# Mutating a nanobody against a Peribacillus DUF6573 protein

The target was a DUF6573 family protein from Peribacillus, or possibly one domain of it.

Target sequence: MEGFNYISVYTRAEAIEDGVLIDVSKTEAGFKYPVAVTSGVWAEVVVPDEKAKKCGESERGRLWDLISMMRISAKQSKGAEIKFKVIATVEGKEKLHDLRAVVGPGDRGEPVVLLCYLMKINILQFYVYNGIENQNIS

Starting nanobody (numbered sequentially along the chain): QVQLVESGGGLVQAGGSLRLSCAASGSISSINIMGWYRQAPGKQRELVAAINTDGDTVYADSVKGRFTLSRDNAKNTVYLQMNSLKPEDTAVYYCNVLSDRSYWGQGTQVTVSS

This is the structural model for those sequences.
């Protein structure tokens, strides 16, 4: 009996399972709410490229930097949106990444954080809040 | 457009203390983050501590309880008090300011002898 699947909701849990979001809640830097990052932020900010690896950078170190800068910026933010910057090298050059973290309801209404680029359309937020799945995308 | 002047590095015996300072001059946004990174030879540059304009701080686990970061907003200056220094703290320490852009100091050497 699947009368409820006429319009499906794409959940945070499904986004994590699909790899569109990466759950980073267990980082050593810590944050009071569960945190997930978009795959774009993960690839650009957290995963060091080959040049960065040769300079001793690691996913663990980059992730710690990311969450720490988010946390210190969160303390100055007055709303559910935290705008912040983090430094990470890309192709041997230090790059300043403009990011945002949004506090919103998780799949059960609990507060969670979505971390993405500041200037990118967040396709996951569009799917999660609007309940749109493949049948509505044209 | 922003210049950073670092001072306070040097050679110290294990268990000793040093105080680093970094003064920023030039046009700087009223909302910014100042802090210190360090890099030992052959290792990655790592964030040591950062402080926002309200005085909220973050510290790397390796320095918590030993290092204290503070800032004087009127002088656009941050201070890193480093106590109970260990040989593992030996590195070049770089001041950093994050505002509209990222600005770096020239680096100051801290050497902790055993």
């Amino acid at each position: 009996m699947e009368g409820f699947n006429y319009i499906s909701v794409y959940t945070r849990a499904e986004a994590i399972e699909d790899g569109v979001l990466i759950d980073v809640s267990k980082t050593e830097a810590g944050f009071k709410y569960p945190v997930a990052v978009t795959s774009g932020v993960w690839a650009e900010v957290v995963v060091p490229d080959e040049k960065a690896k040769k300079c001793g950078e690691s996913e663990r170190g980059r992730l710690w930097d990311l969450i720490s800068m988010m946390r210190i910026s969160a303390k100055q933010s007055k709303g559910a949106e935290i705008k912040f910057k983090v430094i990470a090298t890309v192709e041997g050059k230090e790059k300043l990444h403009d990011l945002r973290a949004v506090v919103g309801p998780g799949d059960r209404g609990e507060p969670v954080v979505l971390l993405c680029y500041l200037m990118k359309i967040n396709i996951l937020q569009f799917y999660v809040y609007n309940g749109i799945e493949n049948q509505n995308i044209s | 457009q922003v210049q950073l002047v670092e001072s306070g590095g040097g050679l110290v015996q294990a268990g000793g203390s040093l105080r680093l300072s970094c003064a920023a001059s030039g046009s700087i946004s009223s909302i910014n983050i100042m802090g210190w990174y360090r890099q030992a030879p052959g290792k990655q540059r790592e964030l040591v501590a950062a402080i926002n304009t309200d005085g909220d701080t973050v510290y790397a686990d390796s320095v918590k309880g030993r290092f204290t970061l503070s800032r004087d907003n009127a002088k656009n200056t941050v201070y890193l008090q480093m106590n109970s220094l260990k040989p593992e703290d030996t590195a070049v320490y770089y001041c950093n300011v994050l505002s509209d852009r990222s600005y770096w100091g020239q680096g100051t050497q801290v050497t902790v002898s055993s």

All structures and binding changes here were predicted by computer, not observed in the lab.

1. The first mutant was Leu98→Ile, in the nanobody's CDR3, where leucine packed against Ile87 on a target strand. Predicted affinity rose. Isoleucine kept that contact and also reached the target's Lys85 and Leu96, so branching nearer the backbone probably suited this largely hydrophobic surface. The mutant became the parent, the design on which further mutations were made.

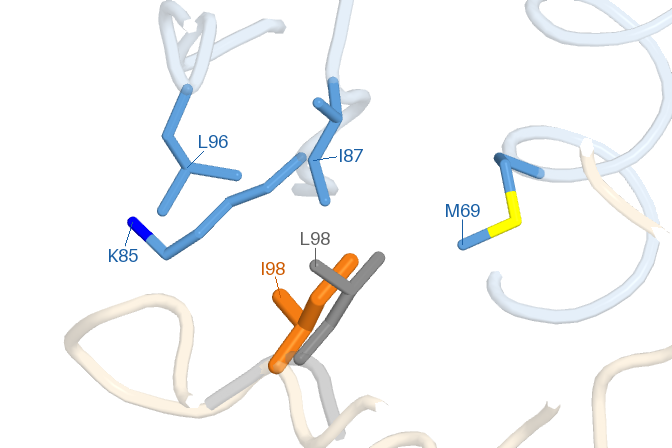
Leu98→Ile, with the old side chain in gray, the new one in orange and target Met69, Lys85, Ile87 and Leu96 in blue. Here and below, any dashes link polar atoms that lie close in one sampled model; the description keeps to bonds found in a majority of the models.

2. Asp56→Gln + Val58→His changed CDR2, where Asp56 lay against the target's Lys75 and Val58 against its Ser68 and Ile72. The mutant was expected to fall far short of the parent in binding, and it had no reliable docked position. Losing a negative charge beside lysine could have hurt, as could crowding the target helix with histidine.

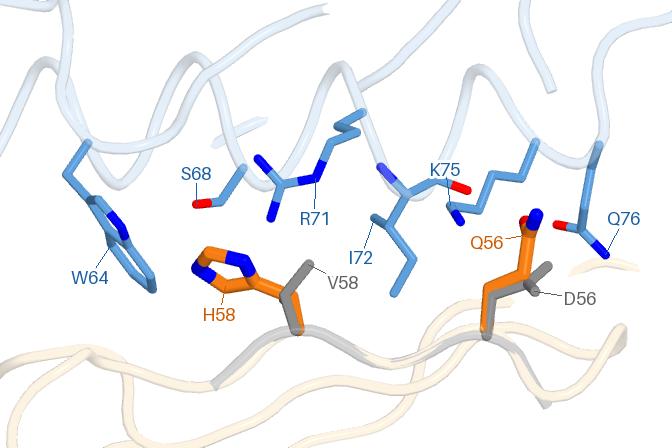
Asp56→Gln + Val58→His, overlaid on the parent's pose near target Ser68, Ile72 and Lys75.

3. Thr57→Ile + Ser99→Asp replaced a CDR2 residue that grazed the target's Ile72 and a CDR3 residue that grazed its Lys85. This binder was predicted to bind far less avidly than the parent. Both new side chains stayed marginal, while the nanobody's Ile98 lost its contact with target Leu96. A shift in CDR3 may have contributed.

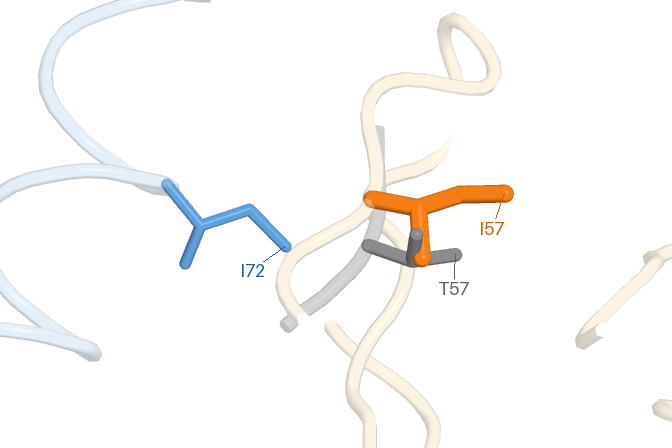
Thr57→Ile beside target Ile72.

4. Asn52→Thr altered a CDR2 residue that hydrogen-bonded to the backbone of target Ile72 and packed against both Ile72 and Gln76. The model made this a far weaker hit than the parent and could not place it with confidence. Threonine's shorter reach probably put that hydrogen bond out of range.

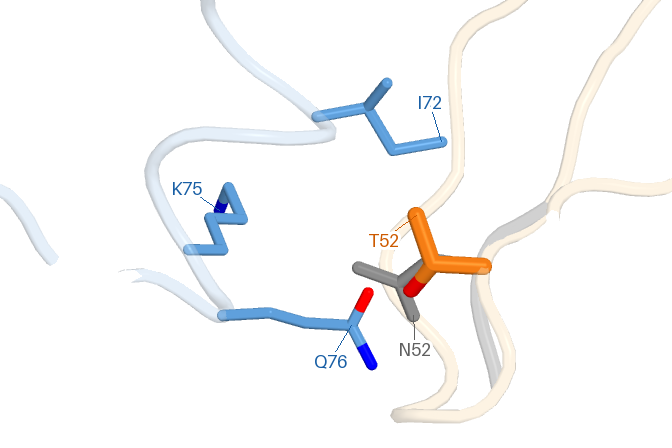
Asn52→Thr, overlaid on the parent's pose near target Ile72, Lys75 and Gln76.

5. Ile51→Arg + Asn52→Ile replaced the same asparagine along with its neighbour, which only brushed the target's Ile72. Predicted affinity dropped sharply, and no dependable complex emerged. An isoleucine side chain cannot donate a hydrogen bond, and arginine may have disturbed a position that usually faces a nanobody's core. Either could have been responsible.

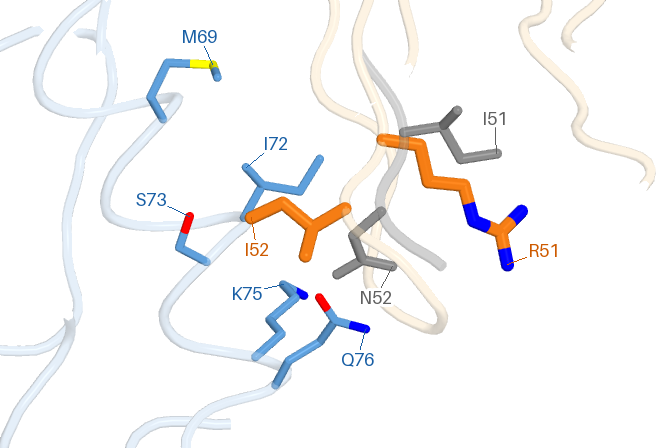
Ile51→Arg + Asn52→Ile, overlaid on the parent's pose near target Ile72, Lys75 and Gln76.

6. Ile51→His changed only that neighbour, with its faint touch on target Ile72. The mutant was expected to bind far worse than the parent, and its placement was uncertain. So slight a contact hardly explained this. More likely, isoleucine supported CDR2 from within in a way that a polar ring could not.

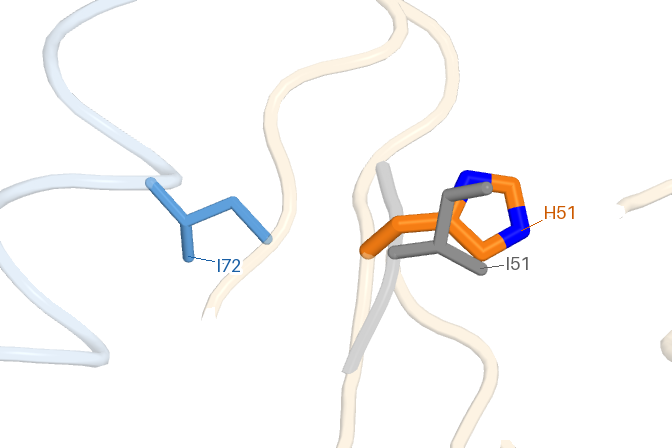
Ile51→His, overlaid on the parent's pose beside target Ile72.

7. Asn52→Ser returned to the residue that bonded to the backbone of target Ile72. In the model, this binder held the target far less avidly than the parent and found no convincing pose. Serine, like threonine, is polar but short, which suggested that the site needed the length and geometry of asparagine's amide.

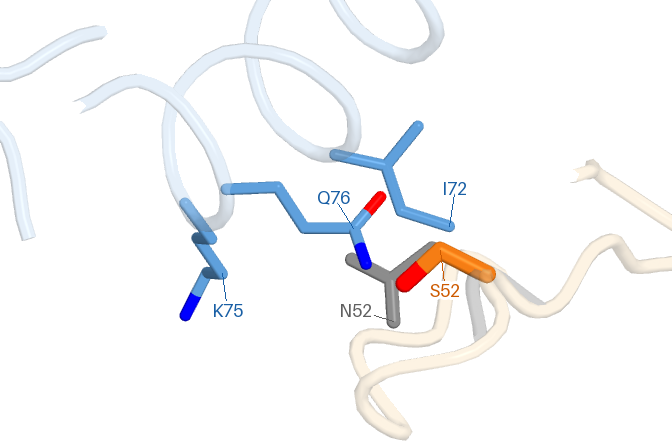
Asn52→Ser, overlaid on the parent's pose near target Ile72, Lys75 and Gln76.

8. Asp54→Glu lengthened a CDR2 side chain that packed against the target's Gln76 and hydrogen-bonded to it. The prediction was a much weaker hit than the parent, with no trustworthy binding mode. Because the charge was unchanged, the extra length probably spoiled the fit against Gln76 or the shape of the loop.

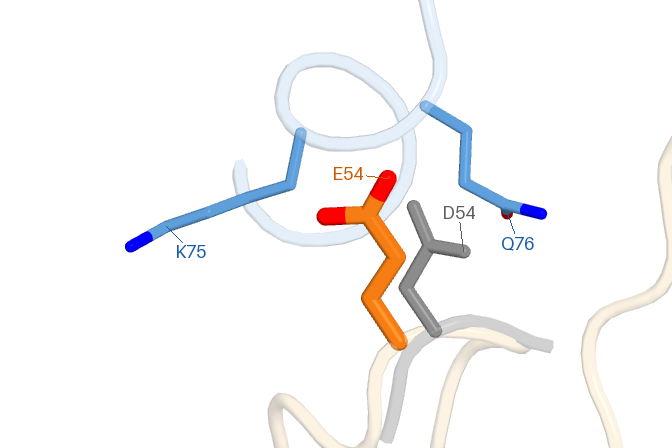
Asp54→Glu near target Lys75 and Gln76.

9. Ile51→Arg + Thr53→Tyr altered two CDR2 residues, the first barely reaching the target's Ile72 and the second hydrogen-bonding to its Gln76. Computed affinity fell steeply, and the docking became unreliable. Tyrosine may have been too long to keep the bond, but every mutant lacking Ile51 had fared badly, so it could not be singled out.

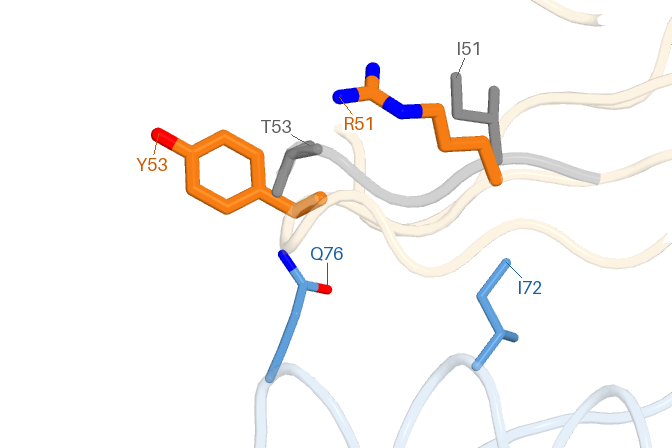
Ile51→Arg + Thr53→Tyr, overlaid on the parent's pose near target Ile72 and Gln76.

10. Asp56→Glu + Asn96→Met changed the CDR2 residue lying against target Lys75 and a CDR3 residue that skimmed target Ile87. The mutant was expected to trail the parent by a wide margin and had no well-defined pose. Keeping the negative charge at 56 was not enough here, although the cause could have been either glutamate's length or the methionine.

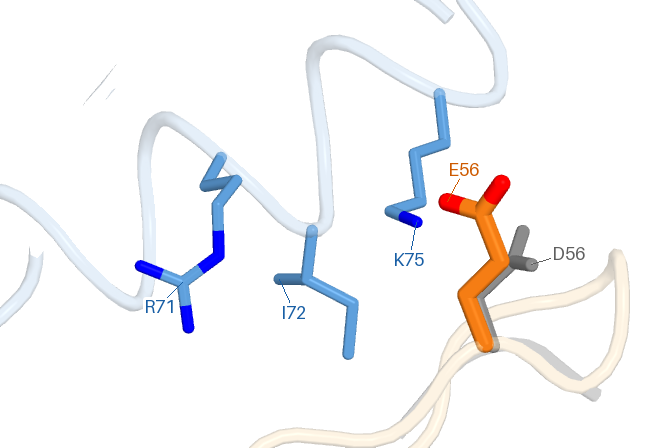
Asp56→Glu, overlaid on the parent's pose near target Arg71, Ile72 and Lys75.

11. Ser102→Phe put an aromatic ring in CDR3, where serine rested on the target's Leu96. This binder was predicted to bind much less avidly than the parent, and the model could not settle on a complex. The surface was hydrophobic, but a large, rigid ring may not have fitted the space.

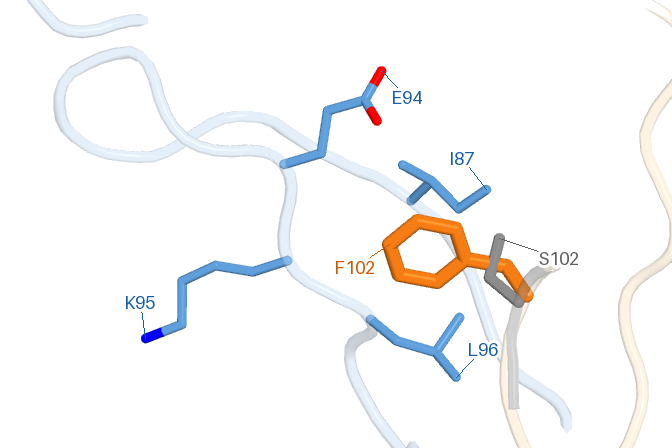
Ser102→Phe near target Ile87, Glu94, Lys95 and Leu96.

12. Ile33→Tyr + Ile98→Trp replaced a CDR1 residue packed against the target's Met69 and the CDR3 residue touching its Lys85, Ile87 and Leu96. The pair gave a far weaker predicted hit than the parent, without a credible pose. One or both aromatics probably overfilled a site that isoleucine had suited.

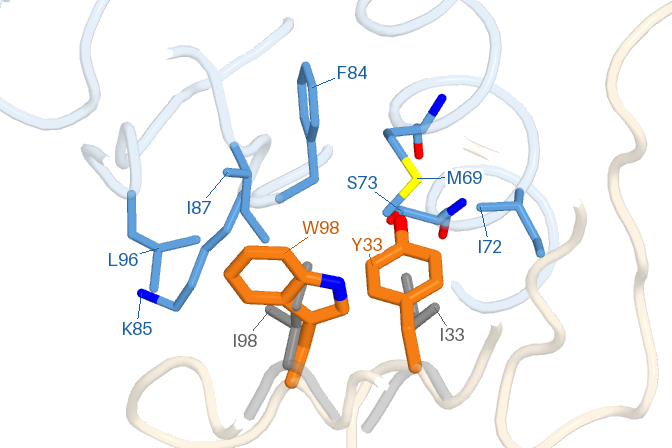
Ile33→Tyr + Ile98→Trp, overlaid on the parent's pose near target Met69, Lys85, Ile87 and Leu96.

13. Arg101→Thr + Ser102→Leu changed adjacent CDR3 residues, of which arginine grazed the target's Leu96 and serine packed against it. Predicted affinity increased. Leu102 touched both Ile87 and Leu96 on the target, the nanobody's framework Tyr37 gained a contact with Ile87, and Thr101 stayed peripheral. Leucine, smaller and more flexible than phenylalanine, plausibly filled out the hydrophobic patch, though removing arginine may also have helped. This mutant became the parent.

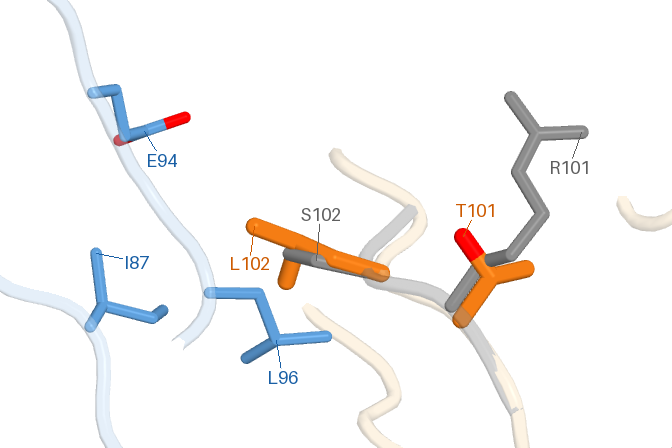
Arg101→Thr + Ser102→Leu near target Ile87, Glu94 and Leu96.

14. Thr57→Ile was now made alone, at the CDR2 position that just brushed target Ile72. The mutant was expected to fall short of the new parent in binding. Isoleucine added no real contact, and the nanobody's Ile98 again lost touch with target Leu96. That loss could evidently occur without Ser99→Asp, though the contacts did not show how the effect travelled from CDR2.

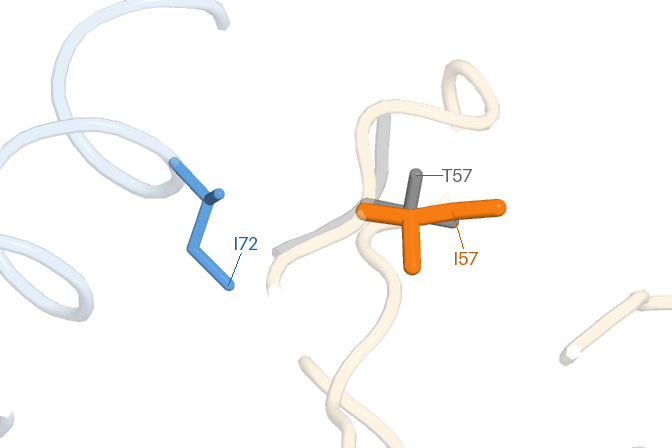
Thr57→Ile beside target Ile72.

15. Asp54→Tyr + Leu102→Lys replaced the CDR2 residue against target Gln76 and the CDR3 residue against target Ile87 and Leu96. The binder was modelled as far less avid than the parent and could not be docked reliably. Lysine brought a charge to a hydrophobic patch, and tyrosine added bulk where even glutamate had fared badly, so both were suspects.

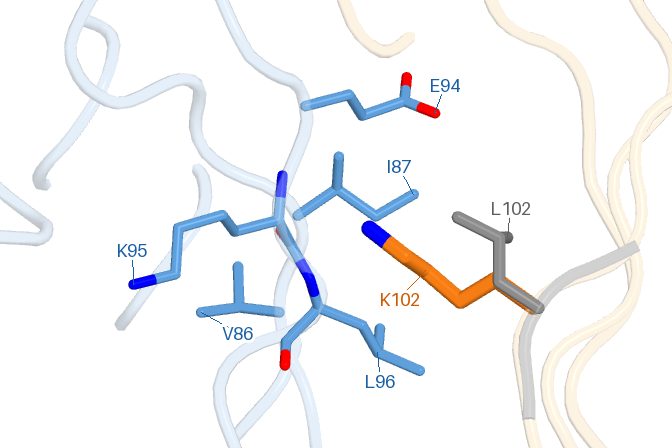
Leu102→Lys, overlaid on the parent's pose near target Ile87, Glu94 and Leu96.

16. Asp56→Asn + Tyr59→Lys changed two CDR2 residues, one packed against the target's Lys75 and the other scarcely touching its Trp64. The result was a weaker predicted hit than the parent. Asn56 still met Lys75 and Lys59 remained marginal, so the contacts offered little explanation. Both mutations made CDR2 more positive, which may have been unfavorable facing a helix bearing the target's Arg71 and Lys75.

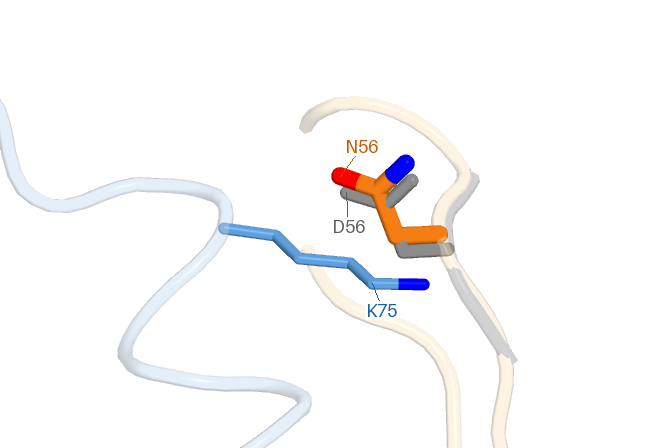
Asp56→Asn beside target Lys75.

The best design overall was mutant 13, carrying Leu98→Ile + Arg101→Thr + Ser102→Leu. It had a confidently modelled interface and was predicted to bind far better than the starting nanobody.

Final sequence: QVQLVESGGGLVQAGGSLRLSCAASGSISSINIMGWYRQAPGKQRELVAAINTDGDTVYADSVKGRFTLSRDNAKNTVYLQMNSLKPEDTAVYYCNVISDTLYWGQGTQVTVSS

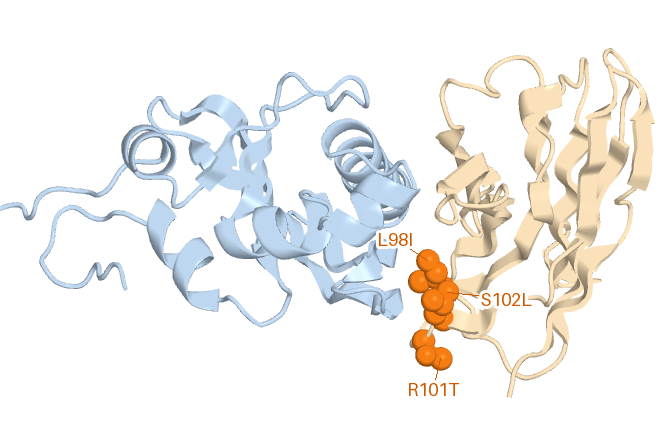
The final complex, with the target in pale blue, the nanobody in pale orange and the side chains that differ from the start as orange spheres.

On the target's strands, the predictions favored medium-sized aliphatic side chains over Ile87 and Leu96. The nanobody's Ile98 and Leu102 supplied these, alongside its Tyr37 and Trp104. Target Glu94 took a hydrogen bond from Trp104 and a salt bridge from the nanobody's Arg45, though these framework residues were never varied.

On the helical side, the predictions favored the original CDR2. It offered Asn52's amide to the backbone of target Ile72, the short polar Thr53 and Asp54 to target Gln76, and the acidic Asp56 to target Lys75. The nanobody's Ile33, Val58 and Leu47 added hydrophobic packing around the target's Met69, Ile72 and Trp64. Of these nanobody positions, only 52 and 54 were tested singly.

The changes to avoid, by these predictions, were replacing Asn52, lengthening Asp54, putting phenylalanine at 102, and swapping Ile51 or Thr57, which mattered despite hardly touching the target. Paired mutations also hinted against aromatics at 33 and 98, a positive charge at 102, and a more positive CDR2.